Student: A phenylalanine sits among the polar and charged side chains of one helix in the toxin YhaV from Cyanophyceae. How does an 84-residue minibinder meet that site?

The target is: MNVNGWTLKIHPAFGEKYKKLIIQVEELKEKNPEEYQQHPATKFLNNINEFIFRRIPEDPSAPEFRQGKTLGTDKKHWFRAKFNRRFRLFFRYSSTEKVIIYAWINDEYSLRKEGAKTDPYNIFTKMLASGNPPDSWDDLLKASDDLESVSEDVDNG

The starting binder is: MSKAEIEARVRQALRRVFMARLDASMRNEPPPLTFEERARIELRRAGLSLDDPDVRRAVRRQFRIFAFLGPKLFEPSDLEDLLR

Predicted structure:
Amino acid sequence: MNVNGWTLKIHPAFGEKYKKLIIQVEELKEKNPEEYQQHPATKFLNNINEFIFRRIPEDPSAPEFRQGKTLGTDKKHWFRAKFNRRFRLFFRYSSTEKVIIYAWINDEYSLRKEGAKTDPYNIFTKMLASGNPPDSWDDLLKASDDLESVSEDVDNG
Amino acid sequence: MSKAEIEARVRQALRRVFMARLDASMRNEPPPLTFEERARIELRRAGLSLDDPDVRRAVRRQFRIFAFLGPKLFEPSDLEDLLR
């Protein structure tokens, strides 16, 4: 999917969480069509969609997305969006290839808490060290799919 | 116009509809236009006609994607209203 000249891609580490959230919201809508819009999961999905489809593609290099040295001095090529106080959506981009890759988002078990082992920056650092997602751009790109692939018909299991 | 170009222009049009509806939702406001009203504007701006069978097929495919991405923002009846 192209937004503002950027091709939007997702790594499975993000895509699996995003798809689960979408399915959760669809189930909430089915069961409670009059109340699901106020559910925290629905609000969370709306916030994610705002960043992935608008705020990040407007300018992925914007200062608000720079994490500085929080992942280490050799990881400044990783960016993140902050929302809902304690959530972080990690992504990379290439200006040469005009690609944005959404790589990971933390959950309620890894809320932002400086110094905690469950802090999203600590978890993502360990994920990068394990190679999932890969830190290399070429490997990350090879492992990533177009954003719209989350809507492909797959088994509901 | 190729089928691939039609698909891409329809995607851009429906993404703009999706973003407008997302904006309204995040403000806790009703959208200023119905889905059908906004979609017709964006398709016209893209140089597309709903009389074209290739455009209609692309709209069905792209609608399903955005409806999945934002269950609150696109409803099944929106597609039927647009293509009626």

Tutor: That residue is target F53, and binder F18 and L69 both rest against it. The binder's first helix covers the target's N-terminus and the stretch from N46 to R54. Its third helix reaches target Y18, I22 and the region around V150, and the following loop meets target K29 and Y36. All structures here are computed, and each outcome reflects a prediction about the interface rather than a measured affinity. Each step is compared with the reference, the best design so far.

Student: What does I65R do in the binder's third helix?

Tutor: Predicted binding is weaker. I65 lies against target E148, so a salt bridge might seem plausible, but the arginine variant cannot be placed reliably on the target. That leaves no contacts to explain the loss, and I65 stays.

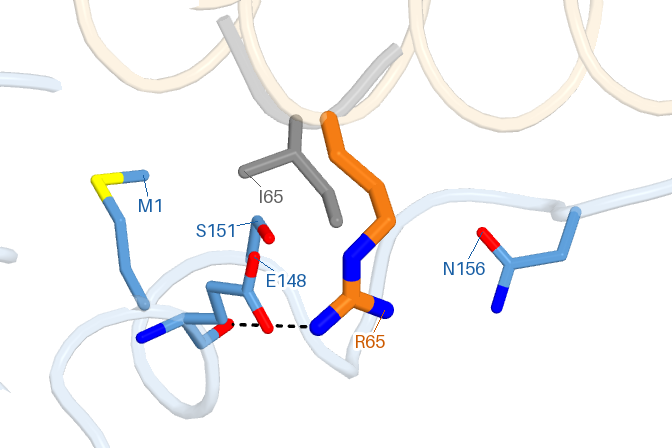
Binder mutation I65R, with the old side chain in gray, the new one in orange, and target M1, E148, S151 and N156 in blue. Throughout, dashed lines are the polar contacts of just the one model drawn; the text follows the consensus of the predictions, so the two can differ.

Student: And R11Q, in the first helix?

Tutor: It is expected to enhance affinity greatly. The arginine only grazes target M1, whereas glutamine settles against it, and binder K72 gains contact with target T42. A shorter, uncharged side chain may fit better beside the target's N-terminus. R11Q enters the reference.

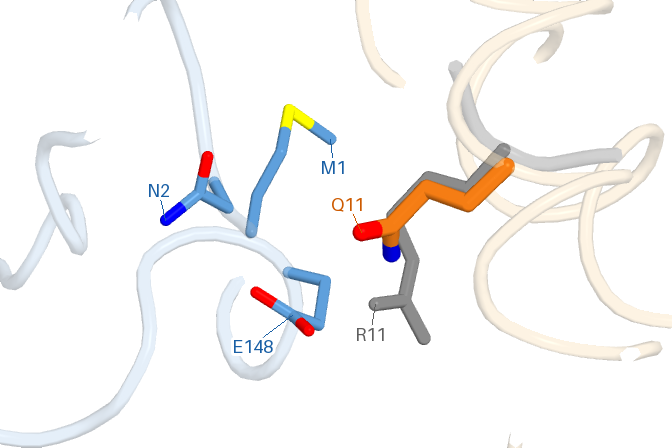
R11Q beside target M1, N2 and E148.

Student: What about F68V, in the third helix?

Tutor: This mutation is predicted to be damaging. F68 spans target I22, V150, S151 and V154, while valine keeps only S151 and V154. It is probably too short to bridge the two target helices, so the reference keeps F68.

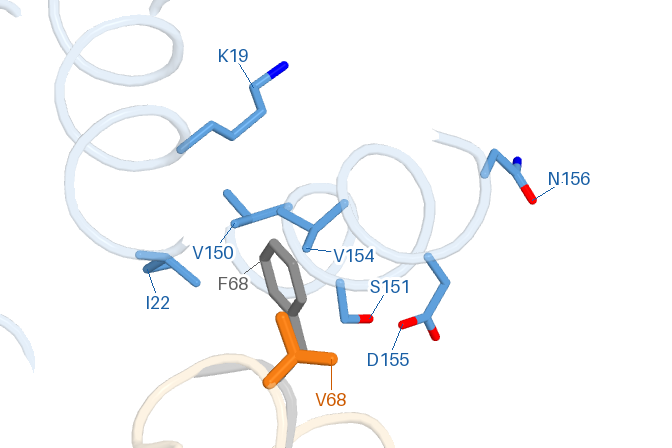
F68V with target residues including I22, V150, S151 and V154.

Student: How does R15F fare in the first helix?

Tutor: Predicted binding is much stronger. Arginine touches target V3, and phenylalanine keeps that contact while also reaching target F53. An aromatic ring likely suits this nonpolar patch better than a charged group does. R15F is carried forward with R11Q.

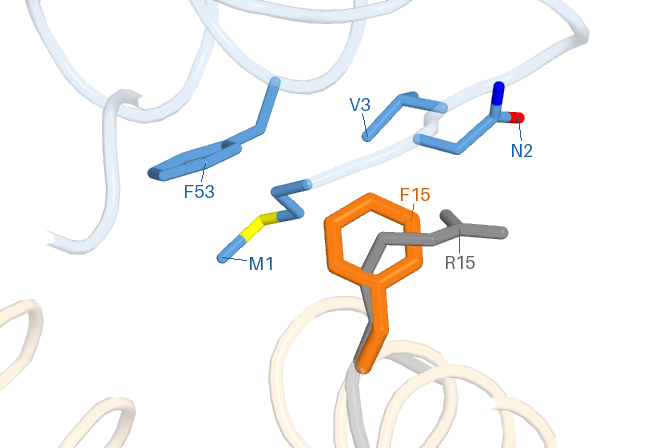
R15F near target M1, N2, V3 and F53.

Student: Suppose the next step is F68L?

Tutor: That is expected to reduce affinity sharply, and it is set aside. In the current reference, F68 meets target I22, E26, V150, S151 and V154. Leucine retains all but V150, and binder K72 loses target T42. The flat ring may fill this space in a way a branched side chain cannot, though the contacts alone don't explain so large a penalty.

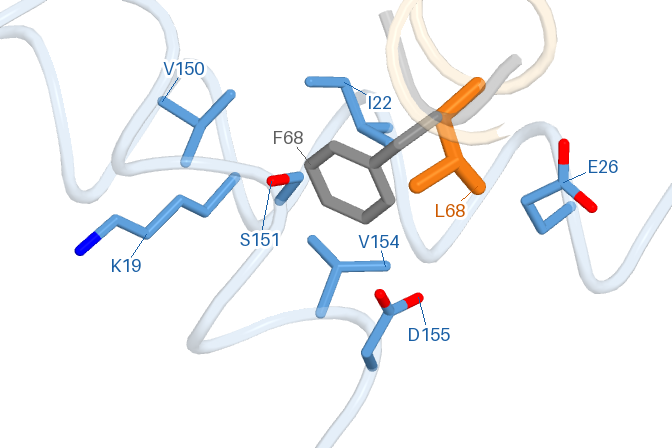
F68L among target residues including I22, E26, V150, S151 and V154.

Student: What happens with M19L, in the first helix?

Tutor: It is predicted to be tolerated, with no real gain. Methionine lies across target F53 and R54, and leucine touches only F53. The close approach between two negative charges, binder D23 and target E50, also disappears. These changes may be minor or may offset each other. M19 remains.

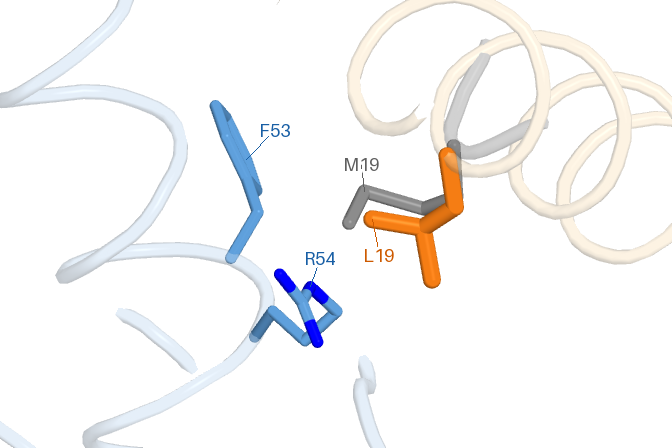
M19L next to target F53 and R54.

Student: And M19W at the same position?

Tutor: Predicted binding is far weaker, so methionine again stays. Tryptophan keeps target R54 but loses F53, and binder S25 loses its hydrogen bond to target N46. Binder D23 separates from target E50 here too, without rescuing the design. Set beside leucine, this suggests that F53 is the more valuable partner, and that the bulky indole disturbs how the helix sits.

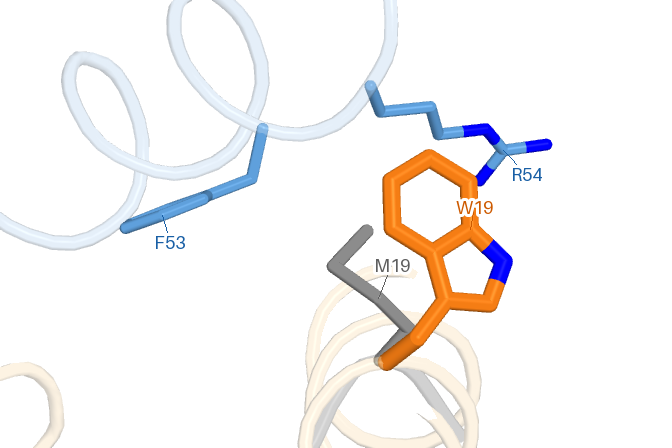
M19W next to target F53 and R54.

Student: What does Q12N do in the first helix?

Tutor: Expected affinity is about the same. Glutamine forms a hydrogen bond to the backbone of target N2, while the shorter asparagine has no lasting contact with the target. That bond apparently contributes little. The reference keeps Q12.

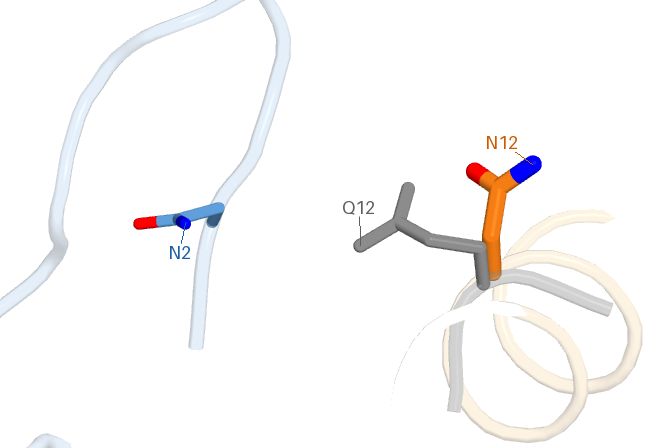
Q12N beside target N2.

Student: How about F68R?

Tutor: It is expected to reduce affinity. Arginine forms a salt bridge with target E26 and still touches S151, and binder I65 gains packing and a backbone hydrogen bond with that serine. However, the ring's contacts with target I22, V150 and V154 vanish. The new polar interactions seem not to repay the lost nonpolar ones, and F68 is retained.

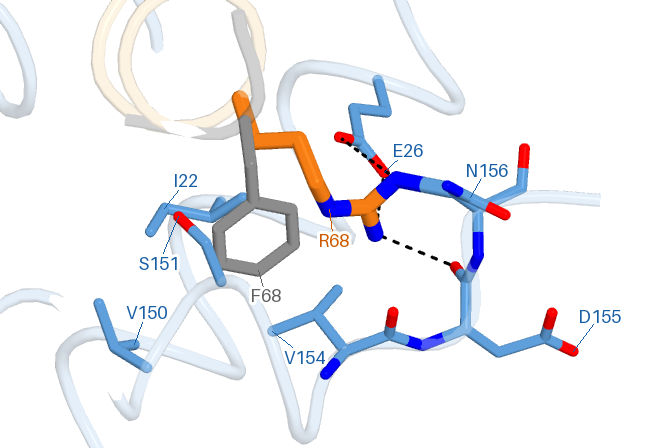
F68R with target residues including I22, E26, V150, S151 and V154.

Student: What follows from F18E, in the first helix?

Tutor: The mutation is predicted to be severely damaging and is not kept. Binder F18 rests on target F53, while the glutamate variant yields no trustworthy arrangement of the complex. Placing a charge against that ring could be costly, but this is an inference from chemistry alone.

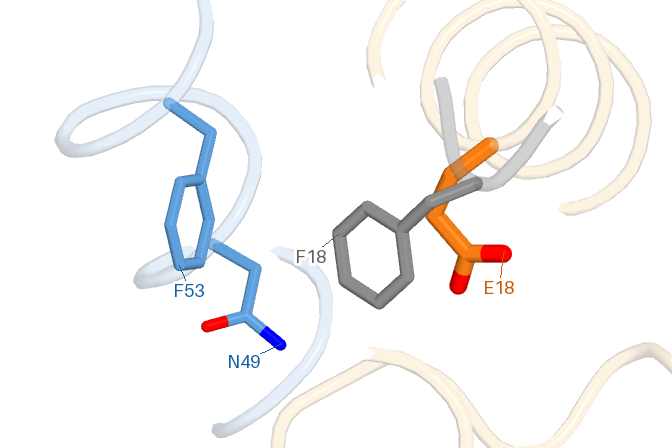
F18E near target N49 and F53.

Student: And L69I, in the third helix?

Tutor: Predicted binding is essentially unchanged. Both side chains touch target F53, and the backbone hydrogen bond to target N49 persists. Isoleucine trades target Y18 and L147 for V150, apparently an even exchange of hydrophobic contacts. L69 stays.

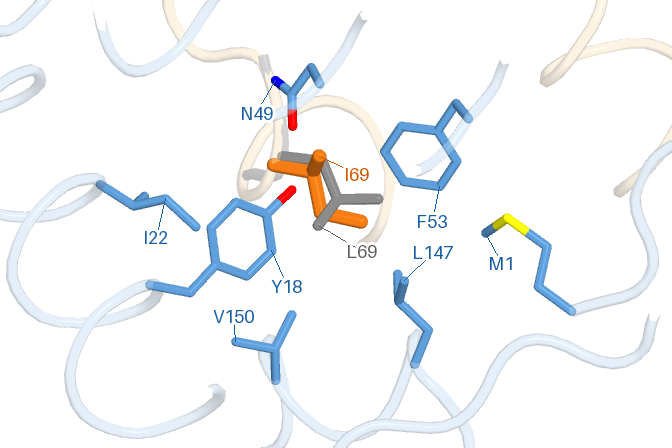
L69I among target residues including Y18, N49, F53, L147 and V150.

Student: What about R64Y, in the same helix?

Tutor: Here predicted binding is weaker, so R64 remains. Arginine just brushes target D155, and tyrosine finds no stable partner. A loose attraction to the acidic end of the target may be lost, but such sparse contacts don't settle the cause.

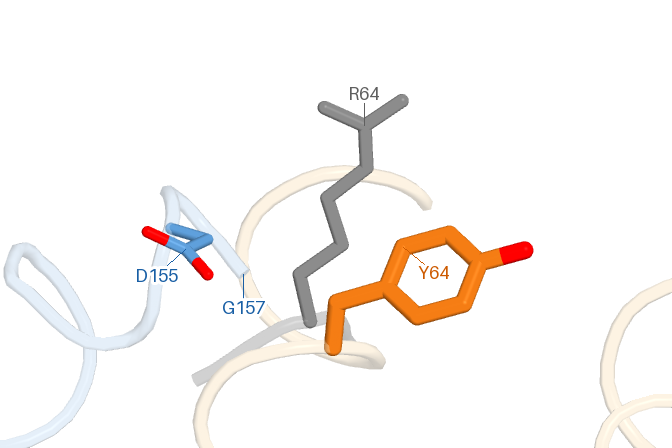
R64Y near target D155 and G157.

Student: How does F18G compare with the reference?

Tutor: It is expected to reduce affinity greatly. Glycine has no side chain to meet target F53. Binder L69 also loses F53, and binder P71 loses target E26. The F18 ring may therefore support neighbouring contacts, and glycine may also loosen the helix. F18 is kept.

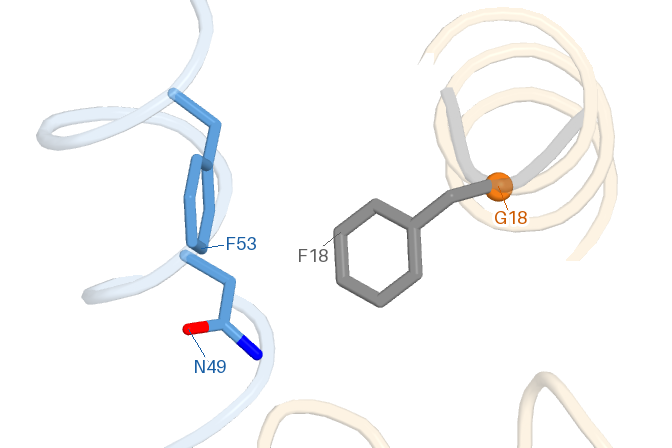
F18G near target N49 and F53.

Student: What does K72H do, in the loop after the third helix?

Tutor: This step is predicted to be advantageous. Lysine lies along target Y36, Q37 and T42. Histidine gives up Q37, keeps the others, and adds L45 and N46, with a hydrogen bond to N46. A compact ring that can both pack and hydrogen-bond seems to suit this partly polar surface, even though binder M26 loses target N47. K72H joins R11Q and R15F in the reference.

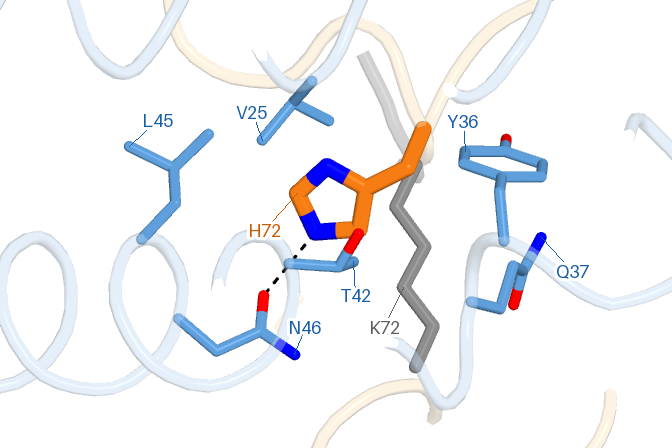
K72H with target V25, Y36, Q37, T42, L45 and N46.

Student: And L69D?

Tutor: Predicted binding is much weaker, and leucine stays. Aspartate preserves the backbone hydrogen bond to target N49 and still touches F53, but loses Y18 and L147. Binder Q11 also parts from target M1, and binder H72 no longer packs against target L45 and N46. Since isoleucine is tolerated here, the likely problem is a charge in a hydrophobic pocket.

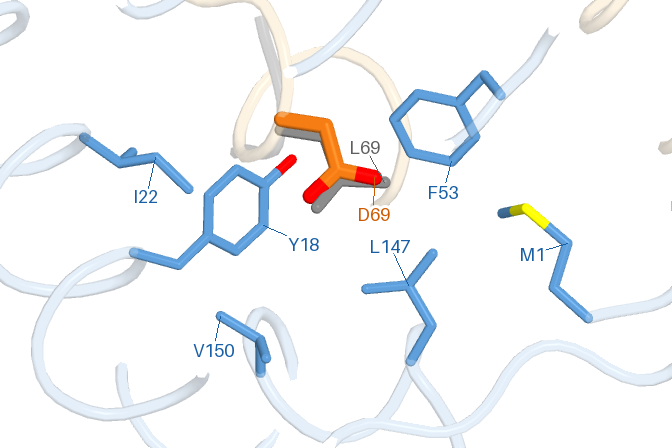
L69D among target residues including Y18, F53 and L147.

Student: What does Q12N do now that the reference contains H72?

Tutor: Again it is predicted to be neutral. The hydrogen bond to the backbone of target N2 goes, and asparagine makes no steady replacement, while binder F18 picks up target N49. That bond looks dispensable in both backgrounds, but with nothing gained, Q12 remains.

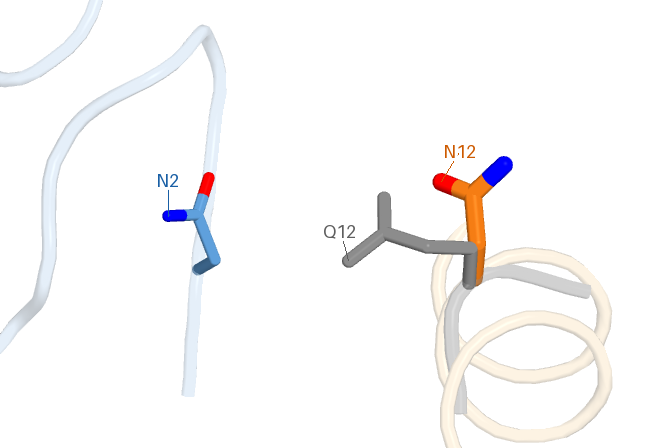
Q12N shown with target N2.

Student: How about D23Y, in the first helix?

Tutor: Expected affinity hardly moves. Aspartate forms a salt bridge with target R54 but sits near the negative charge of target E50. Tyrosine removes that repulsion, and it hydrogen-bonds to R54 and leans against it, while binder M19 loses its contact with R54. Gains and losses plausibly cancel, and D23 stays.

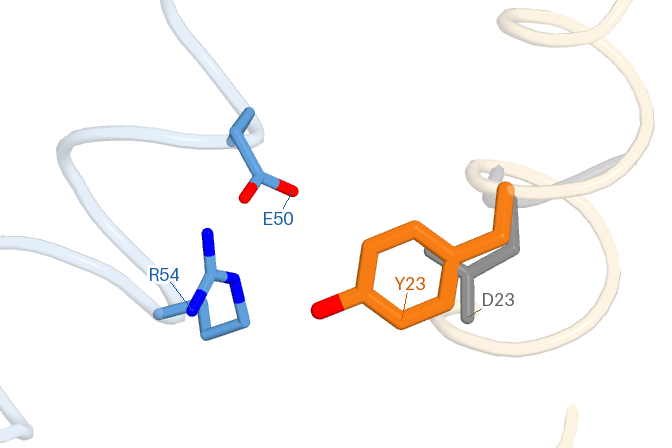
D23Y beside target E50 and R54.

Student: Which design ranks highest overall?

Tutor: The one carrying R11Q, R15F and K72H. Its predicted binding is far stronger than that of the starting binder, and its interface is modelled with confidence.

Its sequence is: MSKAEIEARVQQALFRVFMARLDASMRNEPPPLTFEERARIELRRAGLSLDDPDVRRAVRRQFRIFAFLGPHLFEPSDLEDLLR

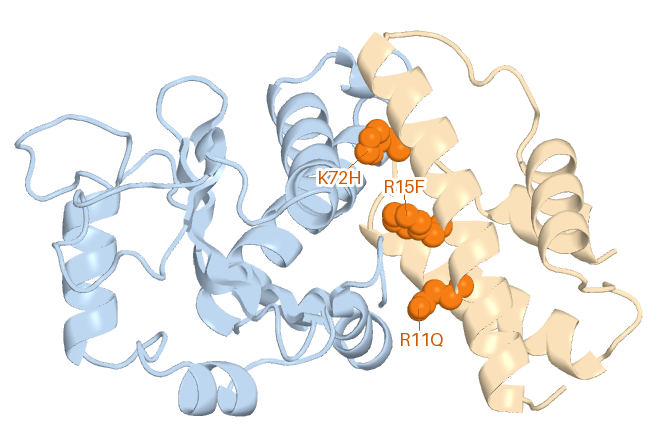
The whole final complex, with the target in pale blue, the binder in pale orange, and the side chains changed by R11Q, R15F and K72H as orange spheres.

Student: So what does this target want from a binder?

Tutor: The predictions favor a hydrophobic cluster around target F53, built from binder F15, F18, M19 and L69. Phenylalanine is preferred at 15 and 18, while 19 and 69 accept medium-sized nonpolar side chains, with leucine tolerated at 19 and isoleucine at 69. Binder F68 bridges target I22 and the helix bearing V150, and it outranks valine, leucine and arginine, all of which lose V150.

Toward the edges, the predictions favor glutamine at binder position 11, against target M1, and histidine at 72, against target Y36, T42, L45 and N46. There is some freedom at binder positions 12 and 23, where asparagine and tyrosine, respectively, make little difference.

They argue against glutamate or glycine at binder position 18, aspartate at 69, tryptophan at 19, tyrosine at 64 and arginine at 65, and against giving up the aromatic ring at 68, even in exchange for a salt bridge.